Mutating a nanobody against a phage gp6-like head-tail connector protein

The target is a phage gp6-like head-tail connector protein: MEQITNDVLEQFKARMRITHSAEDDNLKRLLSFSISAIKSSCGPFDINGTEDTDQRAKELVFERTRYAYNDAVEYFEDNFLSDLTSLGISLITTTTTTMSEG

The starting nanobody, numbered sequentially along its chain, is: EVQLVESGGGLVKPGGSLRLSCAASGFKGPIDYMAWFRQAPGKEREFVSAIDEGGTTYYVDSVKGRFTISRDNAKNSLYLQMNSLRAEDTAVYYCAAIRRLPNLRLRIHYWGQGTLVTVSS

The two are predicted to dock like this:
Amino acid sequence: MEQITNDVLEQFKARMRITHSAEDDNLKRLLSFSISAIKSSCGPFDINGTEDTDQRAKELVFERTRYAYNDAVEYFEDNFLSDLTSLGISLITTTTTTMSEG
Amino acid sequence: EVQLVESGGGLVKPGGSLRLSCAASGFKGPIDYMAWFRQAPGKEREFVSAIDEGGTTYYVDSVKGRFTISRDNAKNSLYLQMNSLRAEDTAVYYCAAIRRLPNLRLRIHYWGQGTLVTVSS
């Protein structure tokens, strides 16, 4: 489970206009699931990072978490497929080509 | 054998245009994504543009509006039209074939050998 800083939590709460702390544990859980999901689909990033790809990944994490908070997470991937693909391409590390014909 | 062969690189003045081509051969099935990457001297290879088999395009921000990627599925060819070239576009440009894994993760399956683009006064 990815550890969620208070700064990340507060940024998400500000985005959602949530001003109370009653749901903080649940929001941290949803944020952590979203970080794991975006890493699985797109590749590695730092949620606290300053690189362009880290910031783009953070936006997708927040959007997935918003969908999950509103009981709509099953629509997230279809609605953001283009952005997820763009991030995934940007996160490809250059490696020696592995040849396979089958 | 699978091959990706780039062509169309050269020397061009700032503000000029070049059209890169990549001929793909030896593939036994559809190619999920074809892409251009570039590598400037002393830098890591970086993404430039990609296109999927359905024609959806992707660009790094620094080239949007100046570069246009296209694909001819019948010829298995990939193109990059580069307009309004700048010194910062100087690099070796590589064609790549990308596969999407079942978990949506993308992986470069094959690289081309590269074509040099030099933008200089």
């Amino acid at each position: 489970m990815e550890q969620i800083t208070n700064d990340v939590l507060e940024q998400f709460k500000a985005r959602m206009r949530i001003t109370h702390s009653a749901e903080d544990d649940n929001l941290k859980r949803l944020l952590s699931f979203s970080i794991s999901a975006i890493k699985s689909s797109c590749g590695p990033f730092d949620i606290n990072g300053t690189e362009d790809t880290d910031q783009r990944a953070k936006e997708l994490v927040f959007e997935r978490t918003r969908y999950a908070y509103n009981d709509a997470v099953e629509y997230f991937e279809d609605n953001f497929l283009s952005d997820l693909t763009s991030l995934g391409i940007s996160l490809i590390t250059t490696t020696t080509t592995t040849m396979s014909e089958g | 054998e699978v091959q990706l062969v780039e062509s169309g690189g050269g020397l061009v003045k700032p503000g000029g245009s070049l059209r890169l081509s990549c001929a793909a051969s030896g593939f036994k099935g559809p190619i999920d994504y074809m892409a251009w990457f570039r590598q400037a001297p002393g830098k890591e290879r970086e993404f430039v543009s990609a296109i999927d088999e359905g024609g959806t395009t992707y660009y790094v921000d620094s080239v949007k509006g100046r570069f246009t990627i296209s694909r001819d599925n019948a010829k298995n060819s990939l193109y990059l039209q580069m307009n309004s070239l700048r010194a910062e576009d100087t690099a070796v440009y590589y064609c790549a074939a990308i596969r999407r894994l079942p978990n949506l993760r993308l992986r470069i399956h094959y690289w081309g050998q590269g074509t040099l683009v030099t933008v200089s006064s």

All structures and binding outcomes here are computer predictions, not measurements.

Within the binder, p.Leu104Phe in CDR3 decreases predicted affinity for the target. Leu104 rests against the target's Glu77, whereas the variant cannot be placed reliably, leaving no new contacts to explain the loss. The starting design stays.

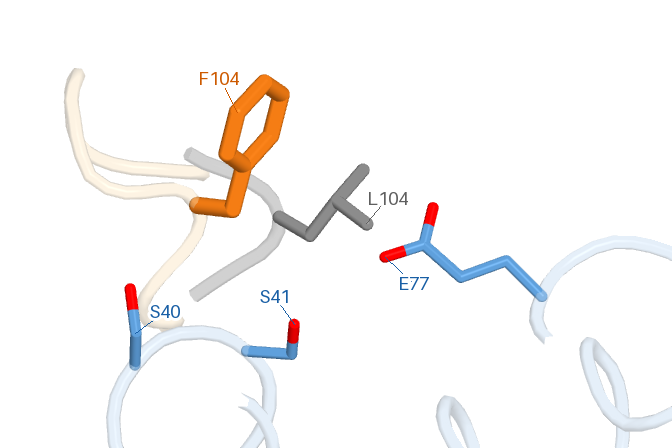
The p.Leu104Phe site, with the old side chain gray, the new one orange, and target Ser40, Ser41 and Glu77 blue. The close-ups each come from a single predicted structure, whose polar contacts are dashed; the description keeps to bonds found in a majority of the models.

Once p.Ile98Leu and p.Leu106Phe are introduced in CDR3, the modelled interaction strengthens greatly. Leu98 keeps the contact with target Ile92 and adds Ile89. Phe106, like the leucine before it, covers target Thr85, Gly88, Ile89 and Ile92, and its ring may better fill the space beside the glycine. Elsewhere, binder Phe47 gains target Ser90, and binder Asn103 meets Ser41 and hydrogen-bonds to the Ser40 backbone, while binder Tyr33 loosens from Thr85. Neither mutation can be credited alone, and both are carried forward.

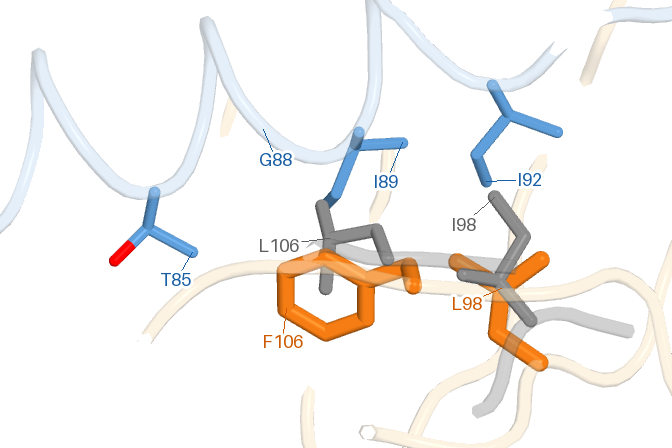
Mutations p.Ile98Leu and p.Leu106Phe with target Thr85, Gly88, Ile89 and Ile92.

Combining p.Leu104Val and p.Phe106Val yields a binder predicted to grip far less firmly than the best design so far. Leu104 lies against target Leu81 and Leu84, with a backbone hydrogen bond to Ser41, and Phe106 covers the patch around Gly88. The variant has no dependable placement, perhaps because short, branched valines cannot reach these surfaces.

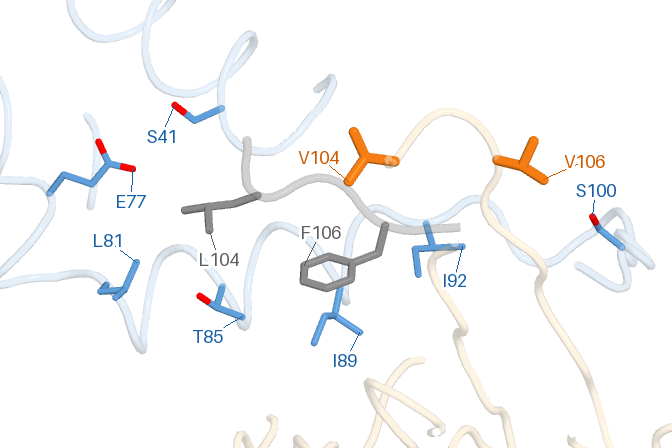
The p.Leu104Val and p.Phe106Val variant laid onto the earlier pose, with target residues including Leu81, Thr85 and Ile92.

The CDR3 mutation p.Arg107His sharply decreases computed affinity. Arg107 only grazes target Ile92, yet with histidine no convincing complex emerges. So light a contact does not explain so large a loss.

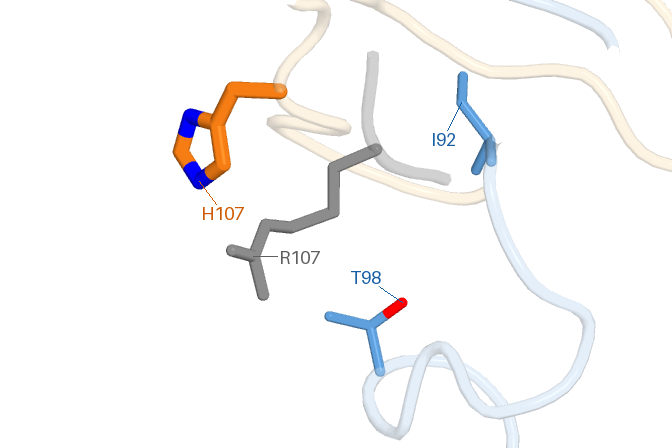
Mutation p.Arg107His with target Ile92 and Thr98.

With p.Phe106Trp in place, the predicted interaction weakens severely. Phe106 fits against the target helix from Thr85 to Ile92, but the tryptophan variant finds no reliable binding position. Its double ring may be too bulky for that space.

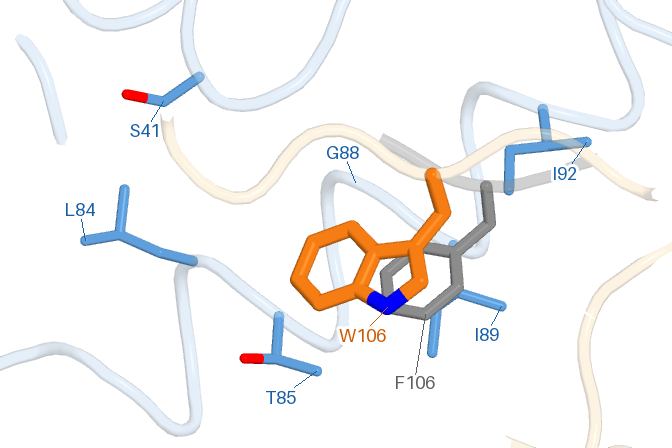
Mutation p.Phe106Trp with target residues including Thr85, Gly88, Ile89 and Ile92.

Together, p.Tyr59Asn in CDR2 and p.Arg99Leu in CDR3 yield a binder expected to hold the target less firmly. Position 59 brushes target Ser86 with either side chain, while Leu99 loses arginine's faint contacts with target Ser100 and Gly102. These marginal differences do not reveal which mutation is responsible.

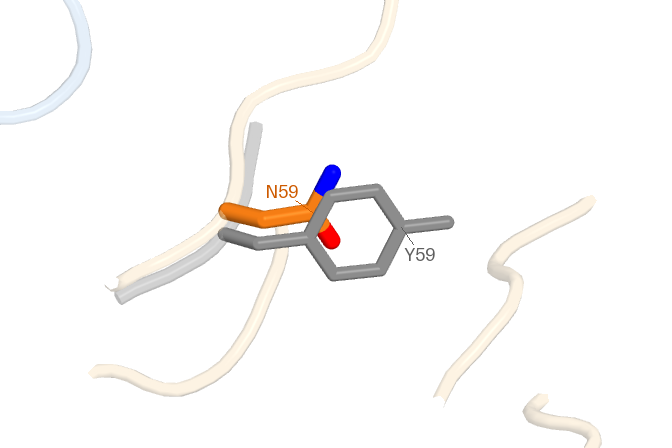
Mutation p.Tyr59Asn, with no target residue near enough to draw.

Within the binder, p.Leu104Asn greatly decreases predicted affinity. Leucine's packing against target Leu81 and Leu84 and its backbone bond to Ser41 give way to glancing contacts with Ser41, Leu84 and Thr85. Binder Asn103 also loses its hold on target Ser40 and Ser41, and binder Arg105 leaves Cys42. A polar amide probably suits this hydrophobic patch poorly, unsettling its neighbours in the loop.

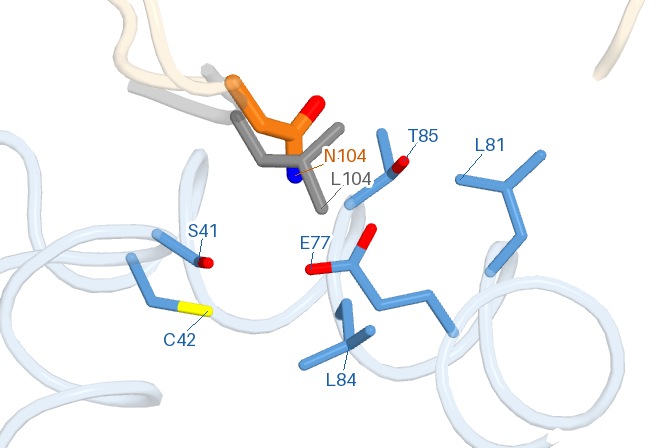
Mutation p.Leu104Asn with target residues including Ser41, Leu81 and Leu84.

Once p.Arg105Asp is introduced in CDR3, the computed interaction weakens drastically. Arg105 hydrogen-bonds to the backbone of target Lys39 and Ser40, pairs its own backbone with Ser41, and leans on Cys42. The variant's placement is uncertain. A short, negative aspartate is presumably a poor substitute for a long hydrogen-bond donor near backbone carbonyls.

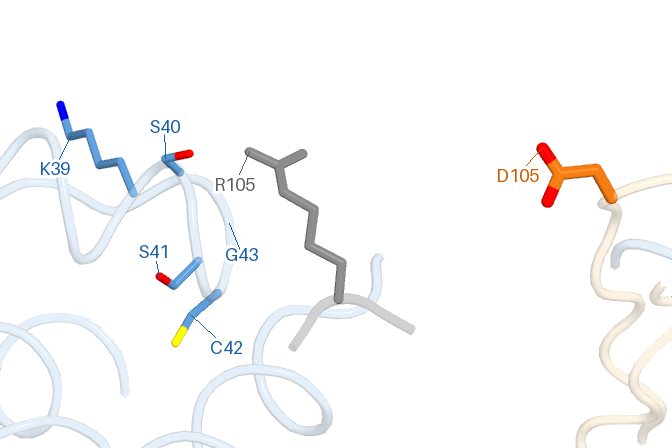
The p.Arg105Asp variant laid onto the earlier pose, with target Lys39 through Gly43.

Pairing p.Tyr33Leu in CDR1 with p.His109Lys in CDR3 yields a looser predicted grip. Tyr33 skims target Thr85 and Ile89, and Leu33 settles against Ile89, but Lys109 loses histidine's light contacts with target Met99, Ser100 and Glu101. Binder Leu104 gains packing with target Ser41, while binder Phe106 and Tyr110 lose Gly88 and Glu101, respectively. The losses seem to outweigh the gains.

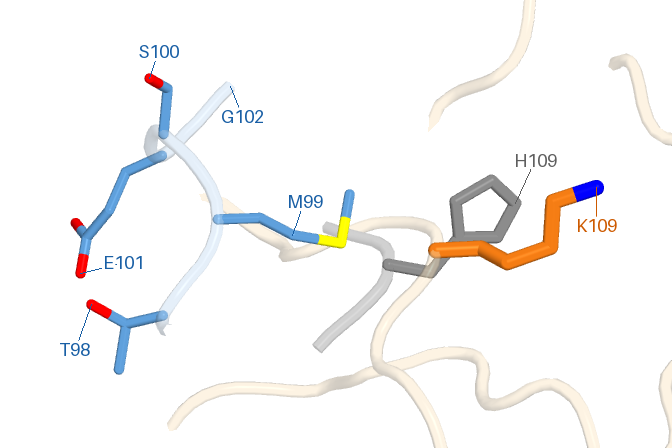
Mutation p.His109Lys with target Thr98 through Gly102.

In the best design so far, which carries Leu98 and Phe106, p.Leu104Phe increases predicted affinity. Phe104 retains the backbone bond to target Ser41 and the contacts with Leu81 and Leu84, and adds packing against Ser41 and Thr85. This broader coverage apparently offsets binder Asn103 losing its bond to target Ser40 and binder Tyr110 leaving Glu101. The mutation is kept. Its opposite effect in the starting design shows how much a substitution can depend on its surroundings.

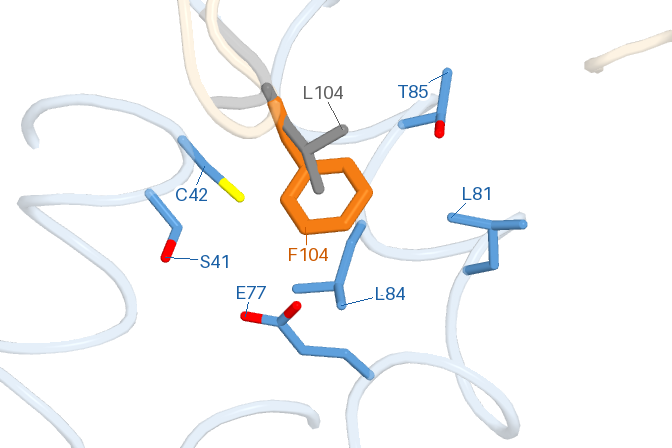
Mutation p.Leu104Phe with target residues including Ser41, Leu81, Leu84 and Thr85.

When p.Arg105Tyr and p.Phe106Leu are introduced, the modelled interaction becomes far weaker. No trustworthy arrangement replaces the bonds from Arg105 to target Lys39 through Ser41, or the fit of Phe106 around target Gly88. Losing either the arginine's hydrogen bonds or the ring's bulk could be responsible.

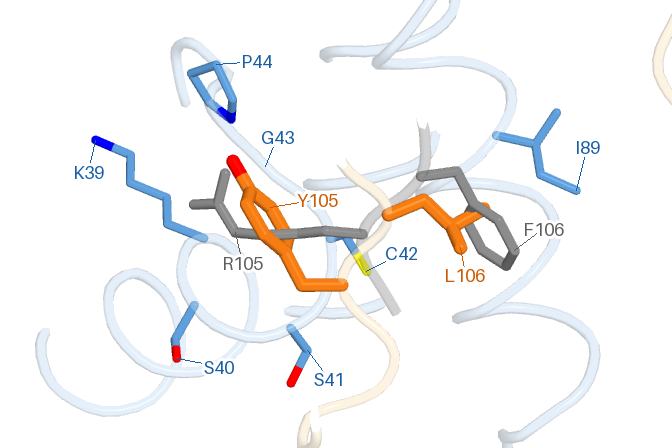
Mutations p.Arg105Tyr and p.Phe106Leu with target Lys39 through Pro44 and Ile89.

Mutation p.Phe104Ile yields a binder predicted to grip less firmly than the best design so far. Ile104 keeps the backbone bond and the contacts with target Ser41, Leu84 and Thr85, but trades Leu81 for Glu77. Binder Leu98 gains target Ile92. A branched side chain may cover the patch at target Leu81 less well than a flat ring.

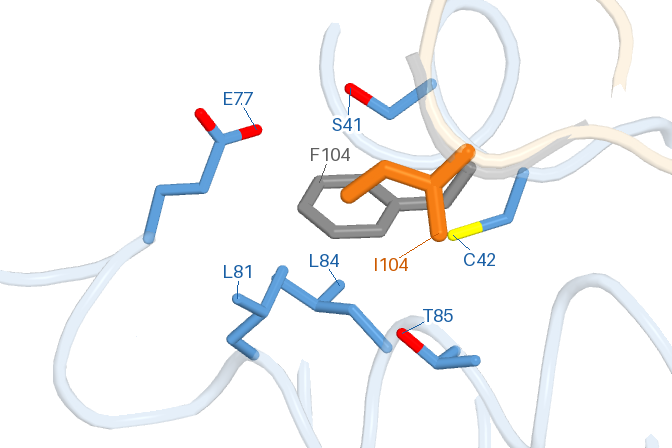
Mutation p.Phe104Ile with target residues including Glu77, Leu81 and Leu84.

In CDR3, p.Asn103Gly leaves computed affinity about the same. Asn103 sits against target Ser41, which glycine hardly reaches. Binder Arg105 gains packing there but loses its bonds to target Lys39 and Ser40, and binder Arg45 loses its backbone bond to target Thr93. Those bonds therefore appear dispensable here. With no clear gain, Asn103 stays.

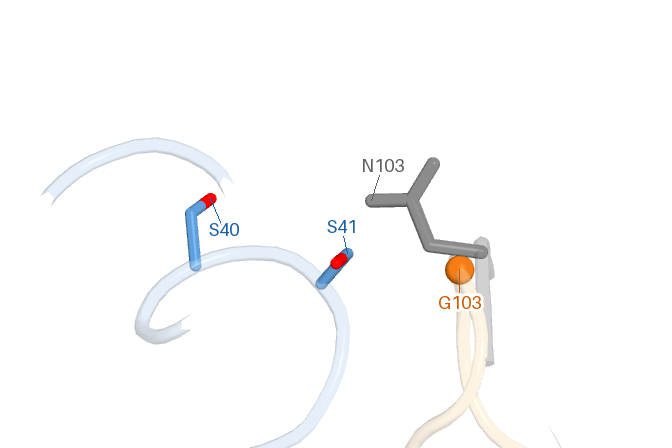
Mutation p.Asn103Gly with target Ser40 and Ser41.

Once p.Tyr33Phe and p.Arg107Glu are introduced, the predicted interaction strengthens. Phe33 lies against target Thr85 and Ile89, which tyrosine only skims, while position 107 still just grazes target Ile92 despite its reversed charge. Dropping the hydroxyl may help the ring settle on this largely nonpolar surface, but no variant separates the two mutations. Both are carried forward.

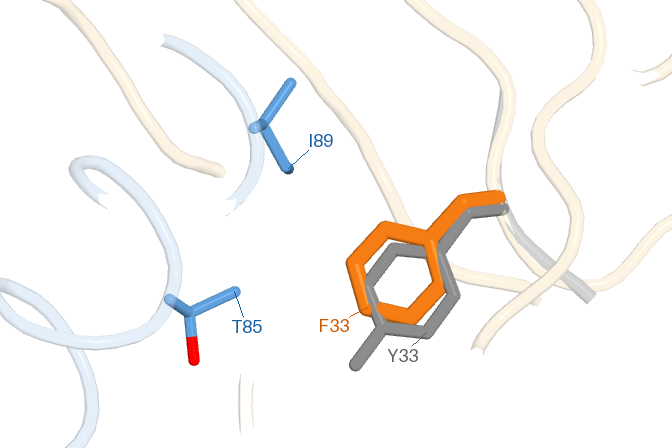
Mutation p.Tyr33Phe with target Thr85 and Ile89.

Combining p.Tyr58Leu in CDR2 with p.Ile108Ala in CDR3 yields a binder expected to hold less firmly. Leu58 preserves the contacts with target Ser82 and Thr85, but where Ile108 presses on target Ile92, alanine only brushes Ile92 and Thr96. Binder Phe104 also exchanges target Cys42 for Thr85. Reduced hydrophobic cover over Ile92 is a plausible cause, though either mutation may contribute.

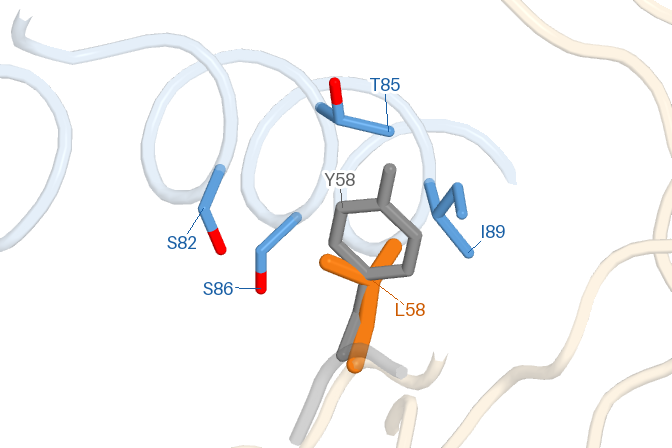
Mutation p.Tyr58Leu with target Ser82, Thr85, Ser86 and Ile89.

Within the binder, p.Phe104Tyr does not appreciably alter predicted affinity. Tyr104 keeps phenylalanine's contacts, adds target Thr85 and hydrogen-bonds to Glu77. The new bond may only repay the cost of stripping water from the hydroxyl. Phe104 stays.

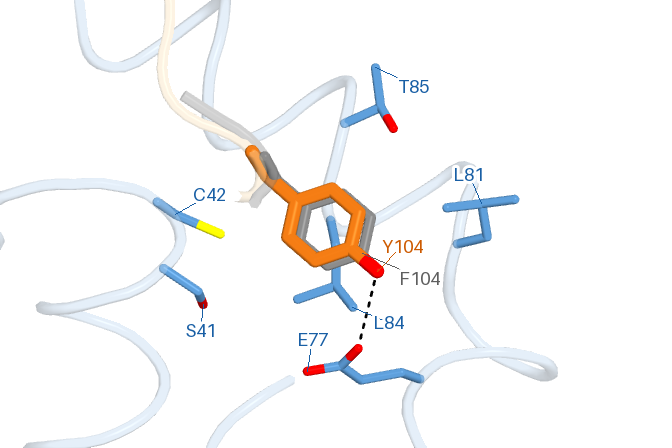
Mutation p.Phe104Tyr with target residues including Ser41, Glu77 and Thr85.

The best design overall carries p.Tyr33Phe, p.Ile98Leu, p.Leu104Phe, p.Leu106Phe and p.Arg107Glu. Its interface is modelled with confidence, and it is predicted to bind far better than the start.

Its sequence is: EVQLVESGGGLVKPGGSLRLSCAASGFKGPIDFMAWFRQAPGKEREFVSAIDEGGTTYYVDSVKGRFTISRDNAKNSLYLQMNSLRAEDTAVYYCAALRRLPNFRFEIHYWGQGTLVTVSS

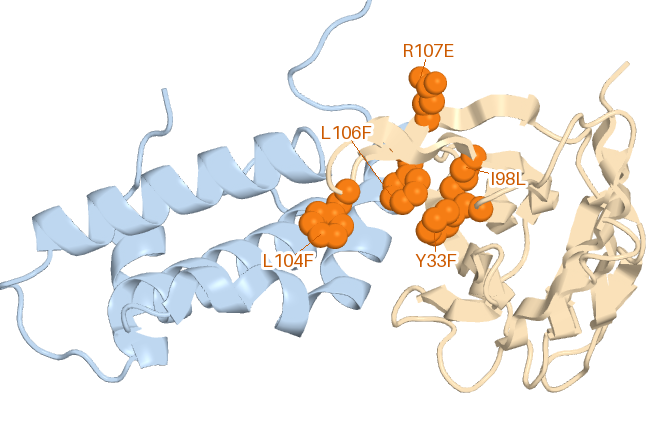
The final complex, with the target pale blue, the binder pale orange and the mutated side chains as orange spheres.

Against this target, the predictions favor well-fitted hydrophobic side chains along the helical surface from Leu81 to Thr93. Binder position 106 does best with phenylalanine over target Gly88. Once Leu98 and Phe106 are present, binder position 104 prefers phenylalanine or tyrosine against target Leu81 and Leu84. Beside it, arginine is favored at 105, and both positions bond through their backbones to target Ser41.

Around this core, the predictions support binder Phe33 and Leu98 on target Ile89, binder Ile108 on Ile92 and binder Tyr58 on Ser82 and Thr85, though each is tested only in a paired mutation. The binder's framework residues Phe37, Phe47 and Trp111 extend the aromatic surface. The predictions disfavor small or polar side chains such as asparagine at binder position 104, aspartate at 105, tryptophan at 106 and histidine at 107, and they give little reward for an extra hydrogen bond alone.